# Reading a minibinder interface, swap by swap

The starting design is a 67-residue minibinder that lays two helices against a pyridoxamine 5'-phosphate oxidase N-terminal domain-containing protein from Candidatus Woesebacteria.

Target sequence: MGDLNKLAKEVIKKNQYLALSTVRADGKPWTCILAYIFDDNYNFYYVSLPTSEHSKHIEKSKNVSFAIYDSTQGFGLGAGLQVEAEAEKLNEEKIPEISKMYFERKYPYGNISNDFTVGLKKMIESGVYFFYKLTPIHIWINDPNVDTDRRVEVFAK

Starting design: HRVKTRLEQLQDQALPAFQPLIRAMKALARSPLGGKDPAKQQDVARALGKAERLADMAIEERERLKQ

A model of the two together, with the target as the first chain:
């Protein structure tokens, strides 16, 4: 359990994109790929337009799930997270705190360019783009060191 | 039901200006010269300036509405 909690933290730190699943109005799933950041309590955040498909789905149903994994790992070597979560569009008052985390994160696949930072900050501050929060309810990890396909809950309690 | 507010109109003008910035940044990233391609650097700067001007109008209106 403690070793898998540590592995989960490494998966979060070493990756940059999550695959988010949202529920359409008719109950069918939708999946999109989003760059993310995280805080010290392992809540997750991303930036999107409120008019995007996944944003419209969240307005009607906040229950979502997402996965984080490194698709470049060889067979049997990679770990991935499966997360049950609630999604929430954040209000303007959260912008200073979340923006700092978003633009100062040291991204494993390359940092945000200065010009993109300036442009995206303006779009967020203007109310065109919004930060969204993903609050985990349950997080599971596959254990790469066992021979069976077993998911183990991490950060429990 | 309601006609768009001034803020919503300004946001609608700013949003499409961000796409040319993204496009210019992708073109710069794909350049054989990398981030040191002067022509593509200039394209990014121009697109950023336009996106900033339009976003600033929405930011100013948003701040005015708080008064």
């Amino acid at each position: 359990m403690g070793d898998l909690n540590k592995l989960a933290k490494e998966v979060i730190k070493k990756n940059q994109y999550l695959a988010l699943s949202t529920v359409r109005a008719d109950g069918k799933p939708w999946t999109c790929i989003l760059a993310y950041i995280f805080d010290d309590n392992y809540n997750f955040y991303y930036v999107s337009l409120p008019t995007s498909e996944h944003s419209k789905h969240i307005e009607k149903s906040k229950n979502v799930s997402f996965a984080i994994y490194d698709s470049t790992q060889g067979f049997g070597l990679g770990a991935g997270l499966q997360v049950e979560a609630e999604a929430e569009k954040l209000n303007e008052e959260k912008i200073p705190e979340i923006s700092k985390m978003y633009f100062e994160r040291k991204y494993p696949y390359g940092n945000i360019s200065n010009d993109f930072t300036v442009g995206l900050k303006k779009m967020i501050e203007s109310g065109v783009y919004f930060f969204y929060k993903l609050t985990p309810i349950h997080i599971w990890i596959n254990d790469p060191n066992v021979d069976t396909d077993r998911r183990v809950e991490v950060f429990a309690k | 039901h309601r006609v768009k507010t001034r803020l919503e109109q300004l946001q609608d003008q700013a949003l499409p200006a961000f796409q040319p910035l993204i496009r210019a940044m992708k073109a710069l990233a794909r350049s054989p010269l990398g981030g040191k391609d002067p022509a593509k650097q200039q394209d990014v700067a121009r697109a950023l300036g336009k996106a900033e001007r339009l976003a600033d109008m929405a930011i100013e209106e948003r701040e005015r509405l708080k008064q």

The binder's first helix meets a hydrophobic target patch that includes Phe116, Met123 and Val128. Its second helix forms salt bridges with target Lys122 and Glu92. Every structure and binding outcome here is computed, not measured.

Each variant is compared with the parent sequence, the best design so far. Residues belong to the binder unless identified as the target's.

## 1. Leu15 and Ile59

Q: Leu15 touches target Leu49 and Val128, while Ile59 meets target Lys122, Glu125 and Ser126. What follows from swapping Leu15 to Asp and Ile59 to Leu?

A: Predicted affinity is far lower, and no reliable pose emerges. Burying a charge among hydrophobic residues is a plausible cause, though neither swap is tested alone.

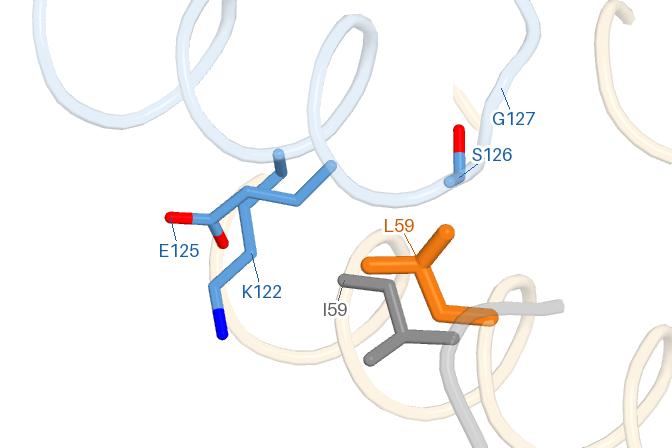
Ile59 to Leu, overlaid on the parent's pose, with the old side chain gray, the new one orange, and target Lys122, Glu125 and Ser126 blue. These views use one predicted model apiece and draw its polar contacts as dashes; the discussion ignores those that don't recur across predictions.

## 2. Ala55 and Glu63

Q: On the second helix, Ala55 rests against target Lys122, and Glu63 lies near the similarly charged target Glu92. How do Ala55 to Gly and Glu63 to Val fare?

A: The variant scores below the parent sequence. Gly55 only grazes target Met123 and Ser126, and Val63 makes no lasting contact. The contacts do not reveal which swap is responsible.

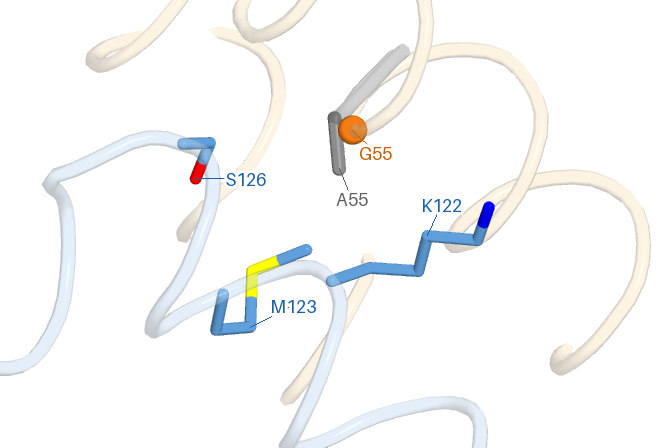
Ala55 to Gly beside target Lys122, Met123 and Ser126.

## 3. Met25 and Ile59

Q: Met25 leans on target Phe116, and Ile59 spans target Lys122, Glu125 and Ser126. What about Met25 to Val with Ile59 to Asn?

A: The pair is predicted to bind far more weakly. Val25 hardly reaches the target, and Asn59 loses target Lys122. Reduced hydrophobic packing probably outweighs new contacts from Gln11 and Arg62 to target Gly127.

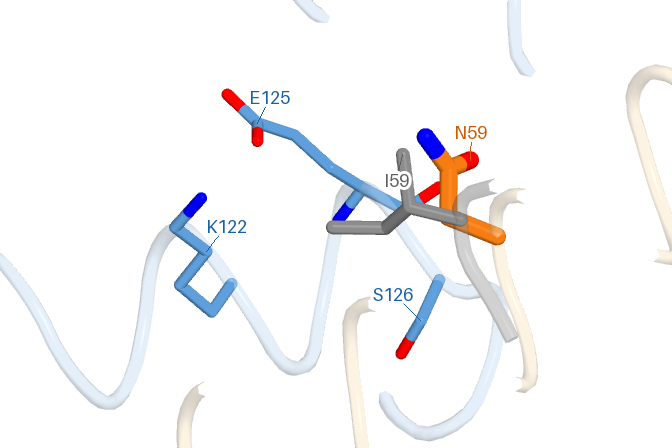
Ile59 to Asn beside target Lys122, Glu125 and Ser126.

## 4. Glu52 and Arg62

Q: Glu52 touches target Val118. On the target, Arg62 pairs with Glu92, touches Ser126 and hydrogen-bonds to the Glu125 backbone. What do Glu52 to Leu and Arg62 to Lys do?

A: This variant is predicted to bind far worse. It cannot be placed with confidence, so there are no contacts to explain the loss.

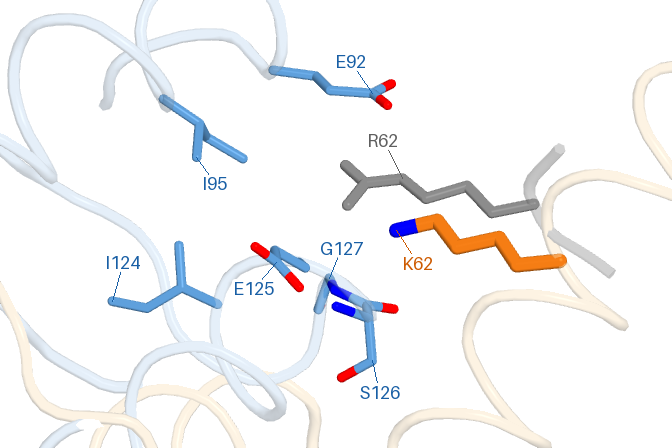
Arg62 to Lys, overlaid on the parent's pose, near target Glu92, Glu125 and Ser126.

## 5. Glu52

Q: Suppose the only swap is Glu52 to Ser, at that same contact with target Val118?

A: Predicted affinity is higher, and this variant becomes the parent sequence. Ser52 touches target Lys122 instead. Removing a carboxylate from beside a hydrophobic side chain may lower the cost of shedding water.

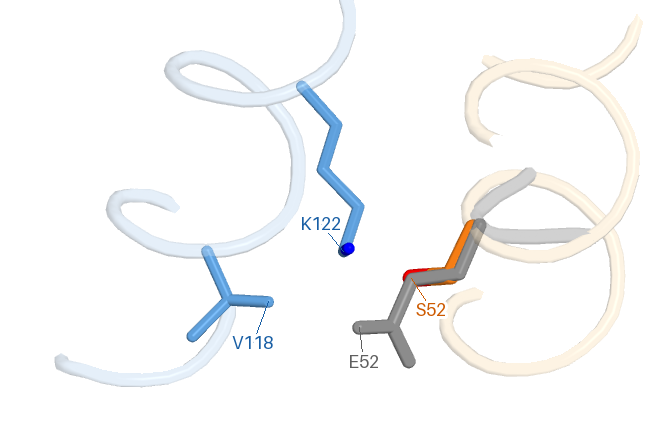
Glu52 to Ser beside target Val118 and Lys122.

## 6. Pro20 and Ser52

Q: Pro20, in the first helix, has no stable target contact, while Ser52 meets target Lys122. How do Pro20 to Gly and Ser52 to Leu compare?

A: The variant is predicted to bind more tightly, and both swaps carry forward. Leu52 reaches target Val118 and Lys122, and Ile22 gains target Phe116, although Leu48, Asp56 and Ala58 each lose some packing. Leucine plausibly suits the valine and the lysine's hydrocarbon stem; Gly20, still off the interface, could contribute indirectly.

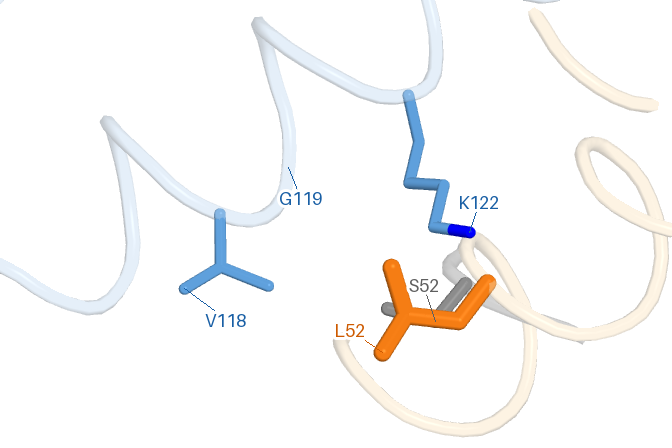
Ser52 to Leu beside target Val118, Gly119 and Lys122.

## 7. Pro16 and Ala55

Q: Pro16 makes no lasting target contact, and Ala55 touches target Lys122. What happens with Pro16 to Arg and Ala55 to Gly?

A: The variant scores above the parent sequence and replaces it. Arg16 stays off the interface, Gly55 brushes target Lys122, Met123 and Ser126, and Asp56 regains packing against that lysine. Removing proline may steady the first helix, or glycine may fit better now that Leu52 is nearby.

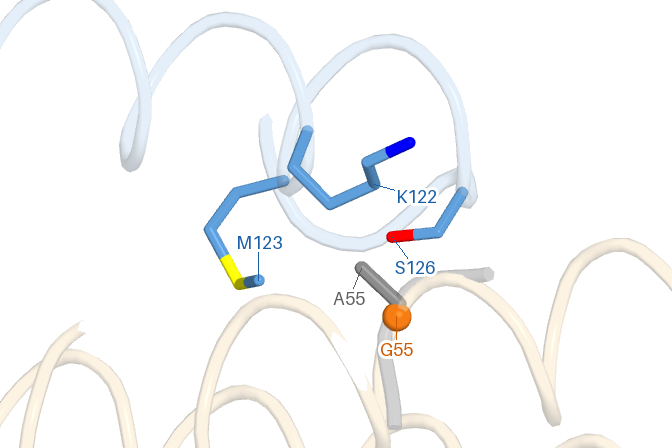
Ala55 to Gly beside target Lys122, Met123 and Ser126.

## 8. Leu48 and Gly55

Q: Leu48 lies against target Asp115, and Gly55 skims the surface around target Lys122. What comes of Leu48 to Ala with Gly55 to Ala?

A: Predicted affinity is much lower. Ala48 loses touch with the target, while Ala55 packs against target Lys122 and Asp56 stops doing so. Losing leucine's reach is a likely cost, but either swap could contribute.

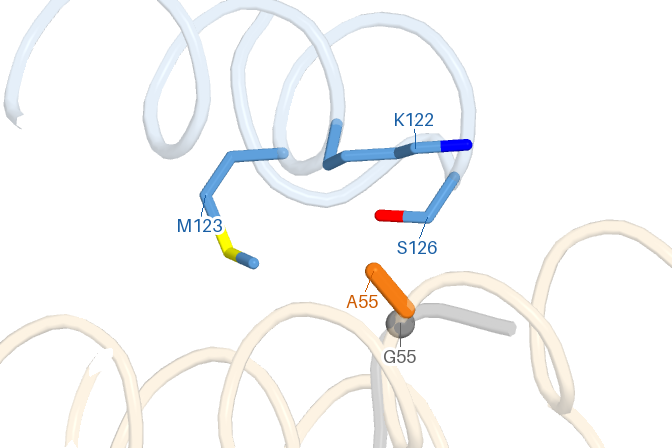
Gly55 to Ala beside target Lys122, Met123 and Ser126.

## 9. Ala58

Q: Ala58, on the second helix, only just reaches target Ser126. How does Ala58 to Tyr fare?

A: It scores far below the parent sequence. Tyr58 presses against target Ser126 and Gln11 gains a hydrogen bond to the target Gly127 backbone, but Asp56 loses packing against target Lys122. The ring may nudge the helix out of position.

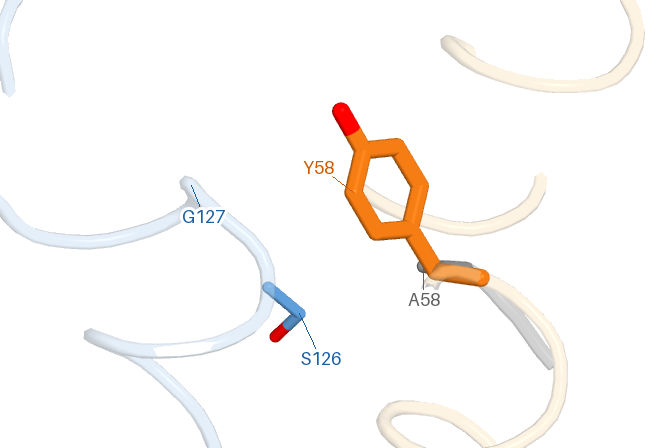
Ala58 to Tyr beside target Ser126 and Gly127.

## 10. Asp56 and Arg62

Q: Asp56 packs and pairs with target Lys122, while Arg62 holds target Glu92 and Glu125. What do Asp56 to Glu and Arg62 to Lys change?

A: Predicted affinity is about the same. Both salt bridges and the backbone hydrogen bond survive; Glu56 packs less, while Lys62 adds target Ser126. Preserving the charges appears sufficient here.

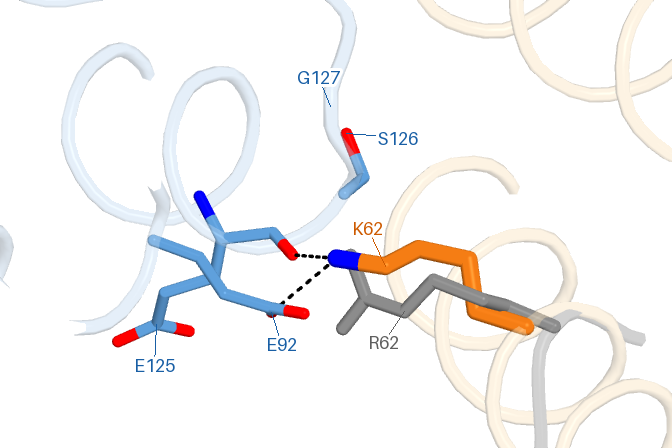
Arg62 to Lys beside target Glu92, Glu125 and Ser126.

## 11. Ala14 and Met25

Q: On the first helix, Ala14 meets target Met123, and Met25 covers target Asp115 and Phe116. What about Ala14 to Leu with Met25 to Leu?

A: The variant is predicted to bind worse. Leu14 adds target Val128 and some packing appears elsewhere, but Leu25 loses target Asp115 and Asp56 loses packing against target Lys122. Crowding at position 14 or shorter reach at 25 could be responsible.

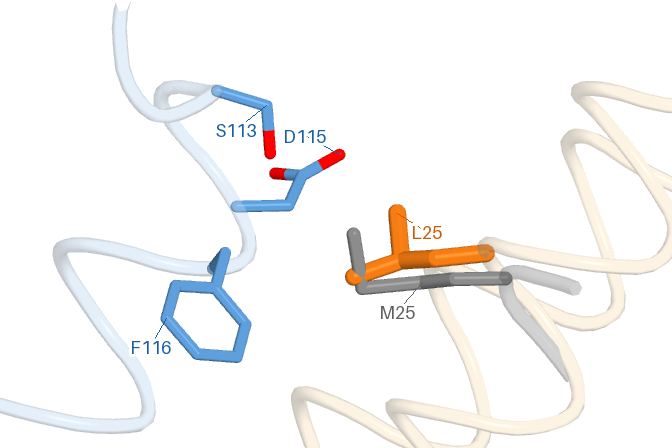
Met25 to Leu beside target Ser113, Asp115 and Phe116.

## 12. Ala14 and Arg62

Q: Ala14 sits against target Met123, and Arg62 bonds with target Glu92 and Glu125. What follows from Ala14 to Phe and Arg62 to Asn?

A: The pair scores far below the parent sequence, with no dependable pose. The ring may be too bulky, and short, neutral asparagine cannot form a salt bridge, but the two effects are not separated.

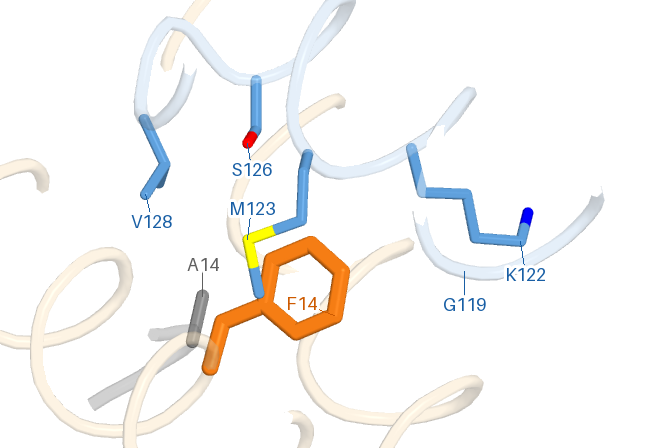
Ala14 to Phe near target Gly119, Met123 and Val128.

## 13. Leu15

Q: Leu15 now nestles among target Leu49, Val128 and Tyr129. What does Leu15 to Val do?

A: The variant is predicted to bind more weakly. Val15 keeps the first two contacts but misses target Tyr129, suggesting that length matters as well as hydrophobicity.

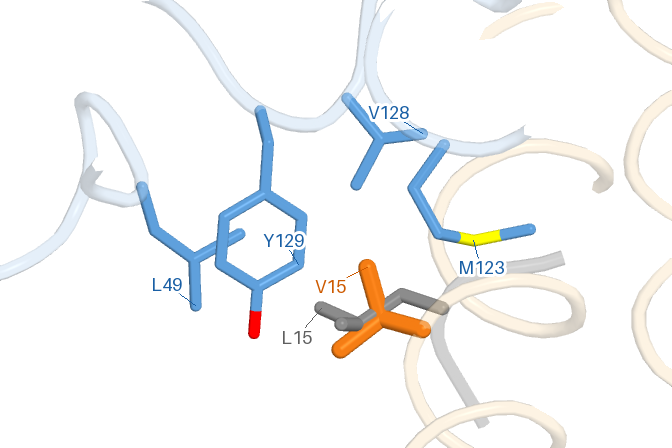
Leu15 to Val beside target Leu49, Val128 and Tyr129.

## 14. Phe18

Q: Phe18, on the first helix, lies among target Phe116, Gly119, Leu120, Met123 and Tyr129. How does Phe18 to Ser compare?

A: Predicted affinity is far lower. Ser18 retains only target Met123. A small polar side chain probably leaves this hydrophobic pocket unfilled.

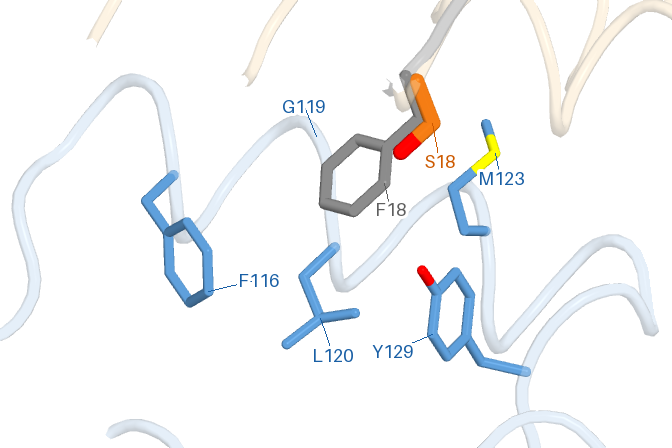
Phe18 to Ser among target Phe116, Leu120, Met123 and Tyr129.

## 15. Ala14

Q: Ala14 touches target Met123. What happens with Ala14 to Ile alone?

A: It is predicted to bind far worse. Ile14 keeps that contact and adds none, while Asp56 loses packing against target Lys122. The branched side chain may wedge the surfaces apart, consistent with the leucine and phenylalanine variants.

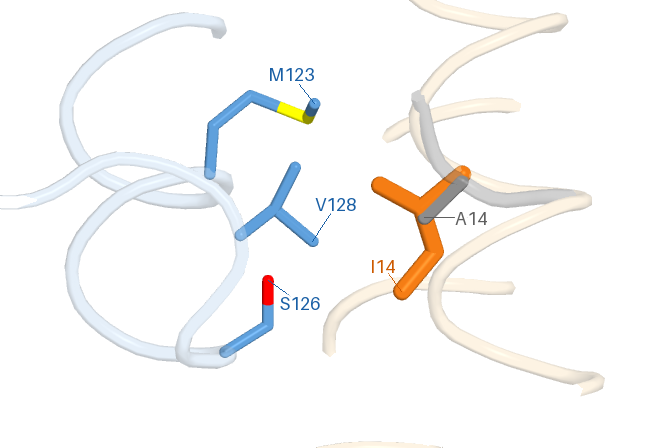
Ala14 to Ile beside target Met123, Ser126 and Val128.

## 16. Ala39 and Arg62

Q: Ala39 has no regular target contact, while Arg62 engages target Glu92 and Glu125. What about Ala39 to Ser with Arg62 to Lys?

A: The variant scores roughly level with the parent sequence, which is retained. Ser39 remains off the interface, and Lys62 keeps both interactions while touching target Ser126. Lysine again seems an adequate substitute in this setting.

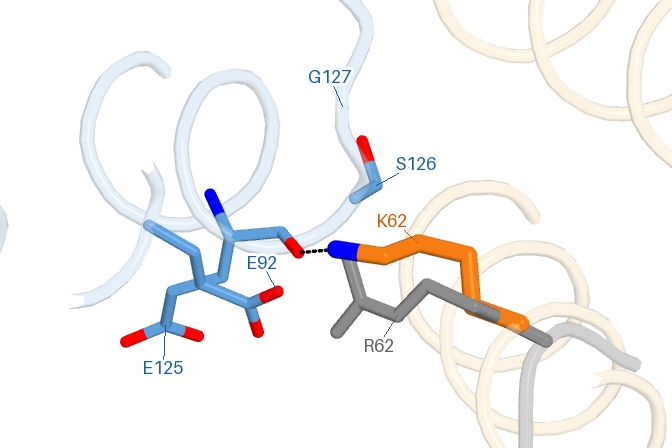
Arg62 to Lys near target Glu92, Glu125 and Ser126.

## 17. Leu15

Q: With Leu15 against target Leu49, Val128 and Tyr129, how does Leu15 to Pro fare?

A: The variant is predicted to bind much more weakly. Pro15 loses target Tyr129, as valine does. The larger penalty may reflect helix distortion, since proline cannot donate a backbone hydrogen bond.

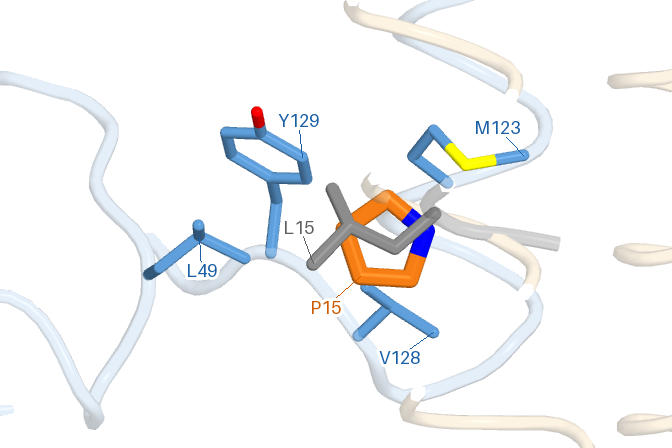
Leu15 to Pro beside target Leu49, Val128 and Tyr129.

## What the predictions favor

The best design is variant 7, which differs from the start by Pro16 to Arg, Pro20 to Gly, Glu52 to Leu and Ala55 to Gly. It is predicted to bind far better than the start, with a confidently modelled interface.

Final design: HRVKTRLEQLQDQALRAFQGLIRAMKALARSPLGGKDPAKQQDVARALGKALRLGDMAIEERERLKQ

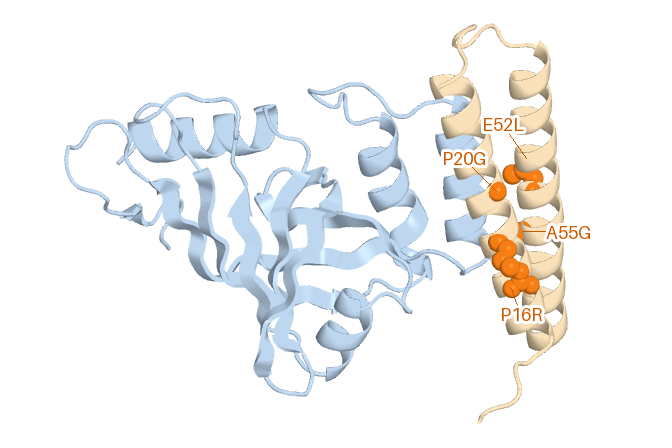
The final complex, with the target pale blue, the binder pale orange and side chains that differ from the start as orange spheres.

On the first helix, the predictions favor aromatic Phe18 in the hydrophobic pocket, Leu15 long enough to reach target Tyr129, and small Ala14 against target Met123. Ile22 and Met25 extend the packing over target Phe116.

On the second helix, they favor an uncharged residue at 52, with leucine in the best design, and a small one at 58. Paired swaps suggest keeping hydrophobic Leu48 and Ile59, while the value of Gly55 remains unresolved. An acidic residue at 56 complements target Lys122, and basic residues at 62 and 66 complement target Glu92.

The predictions argue against bulk at 14 or 58, a small polar residue at 18, and a shorter, acidic or helix-breaking residue at 15.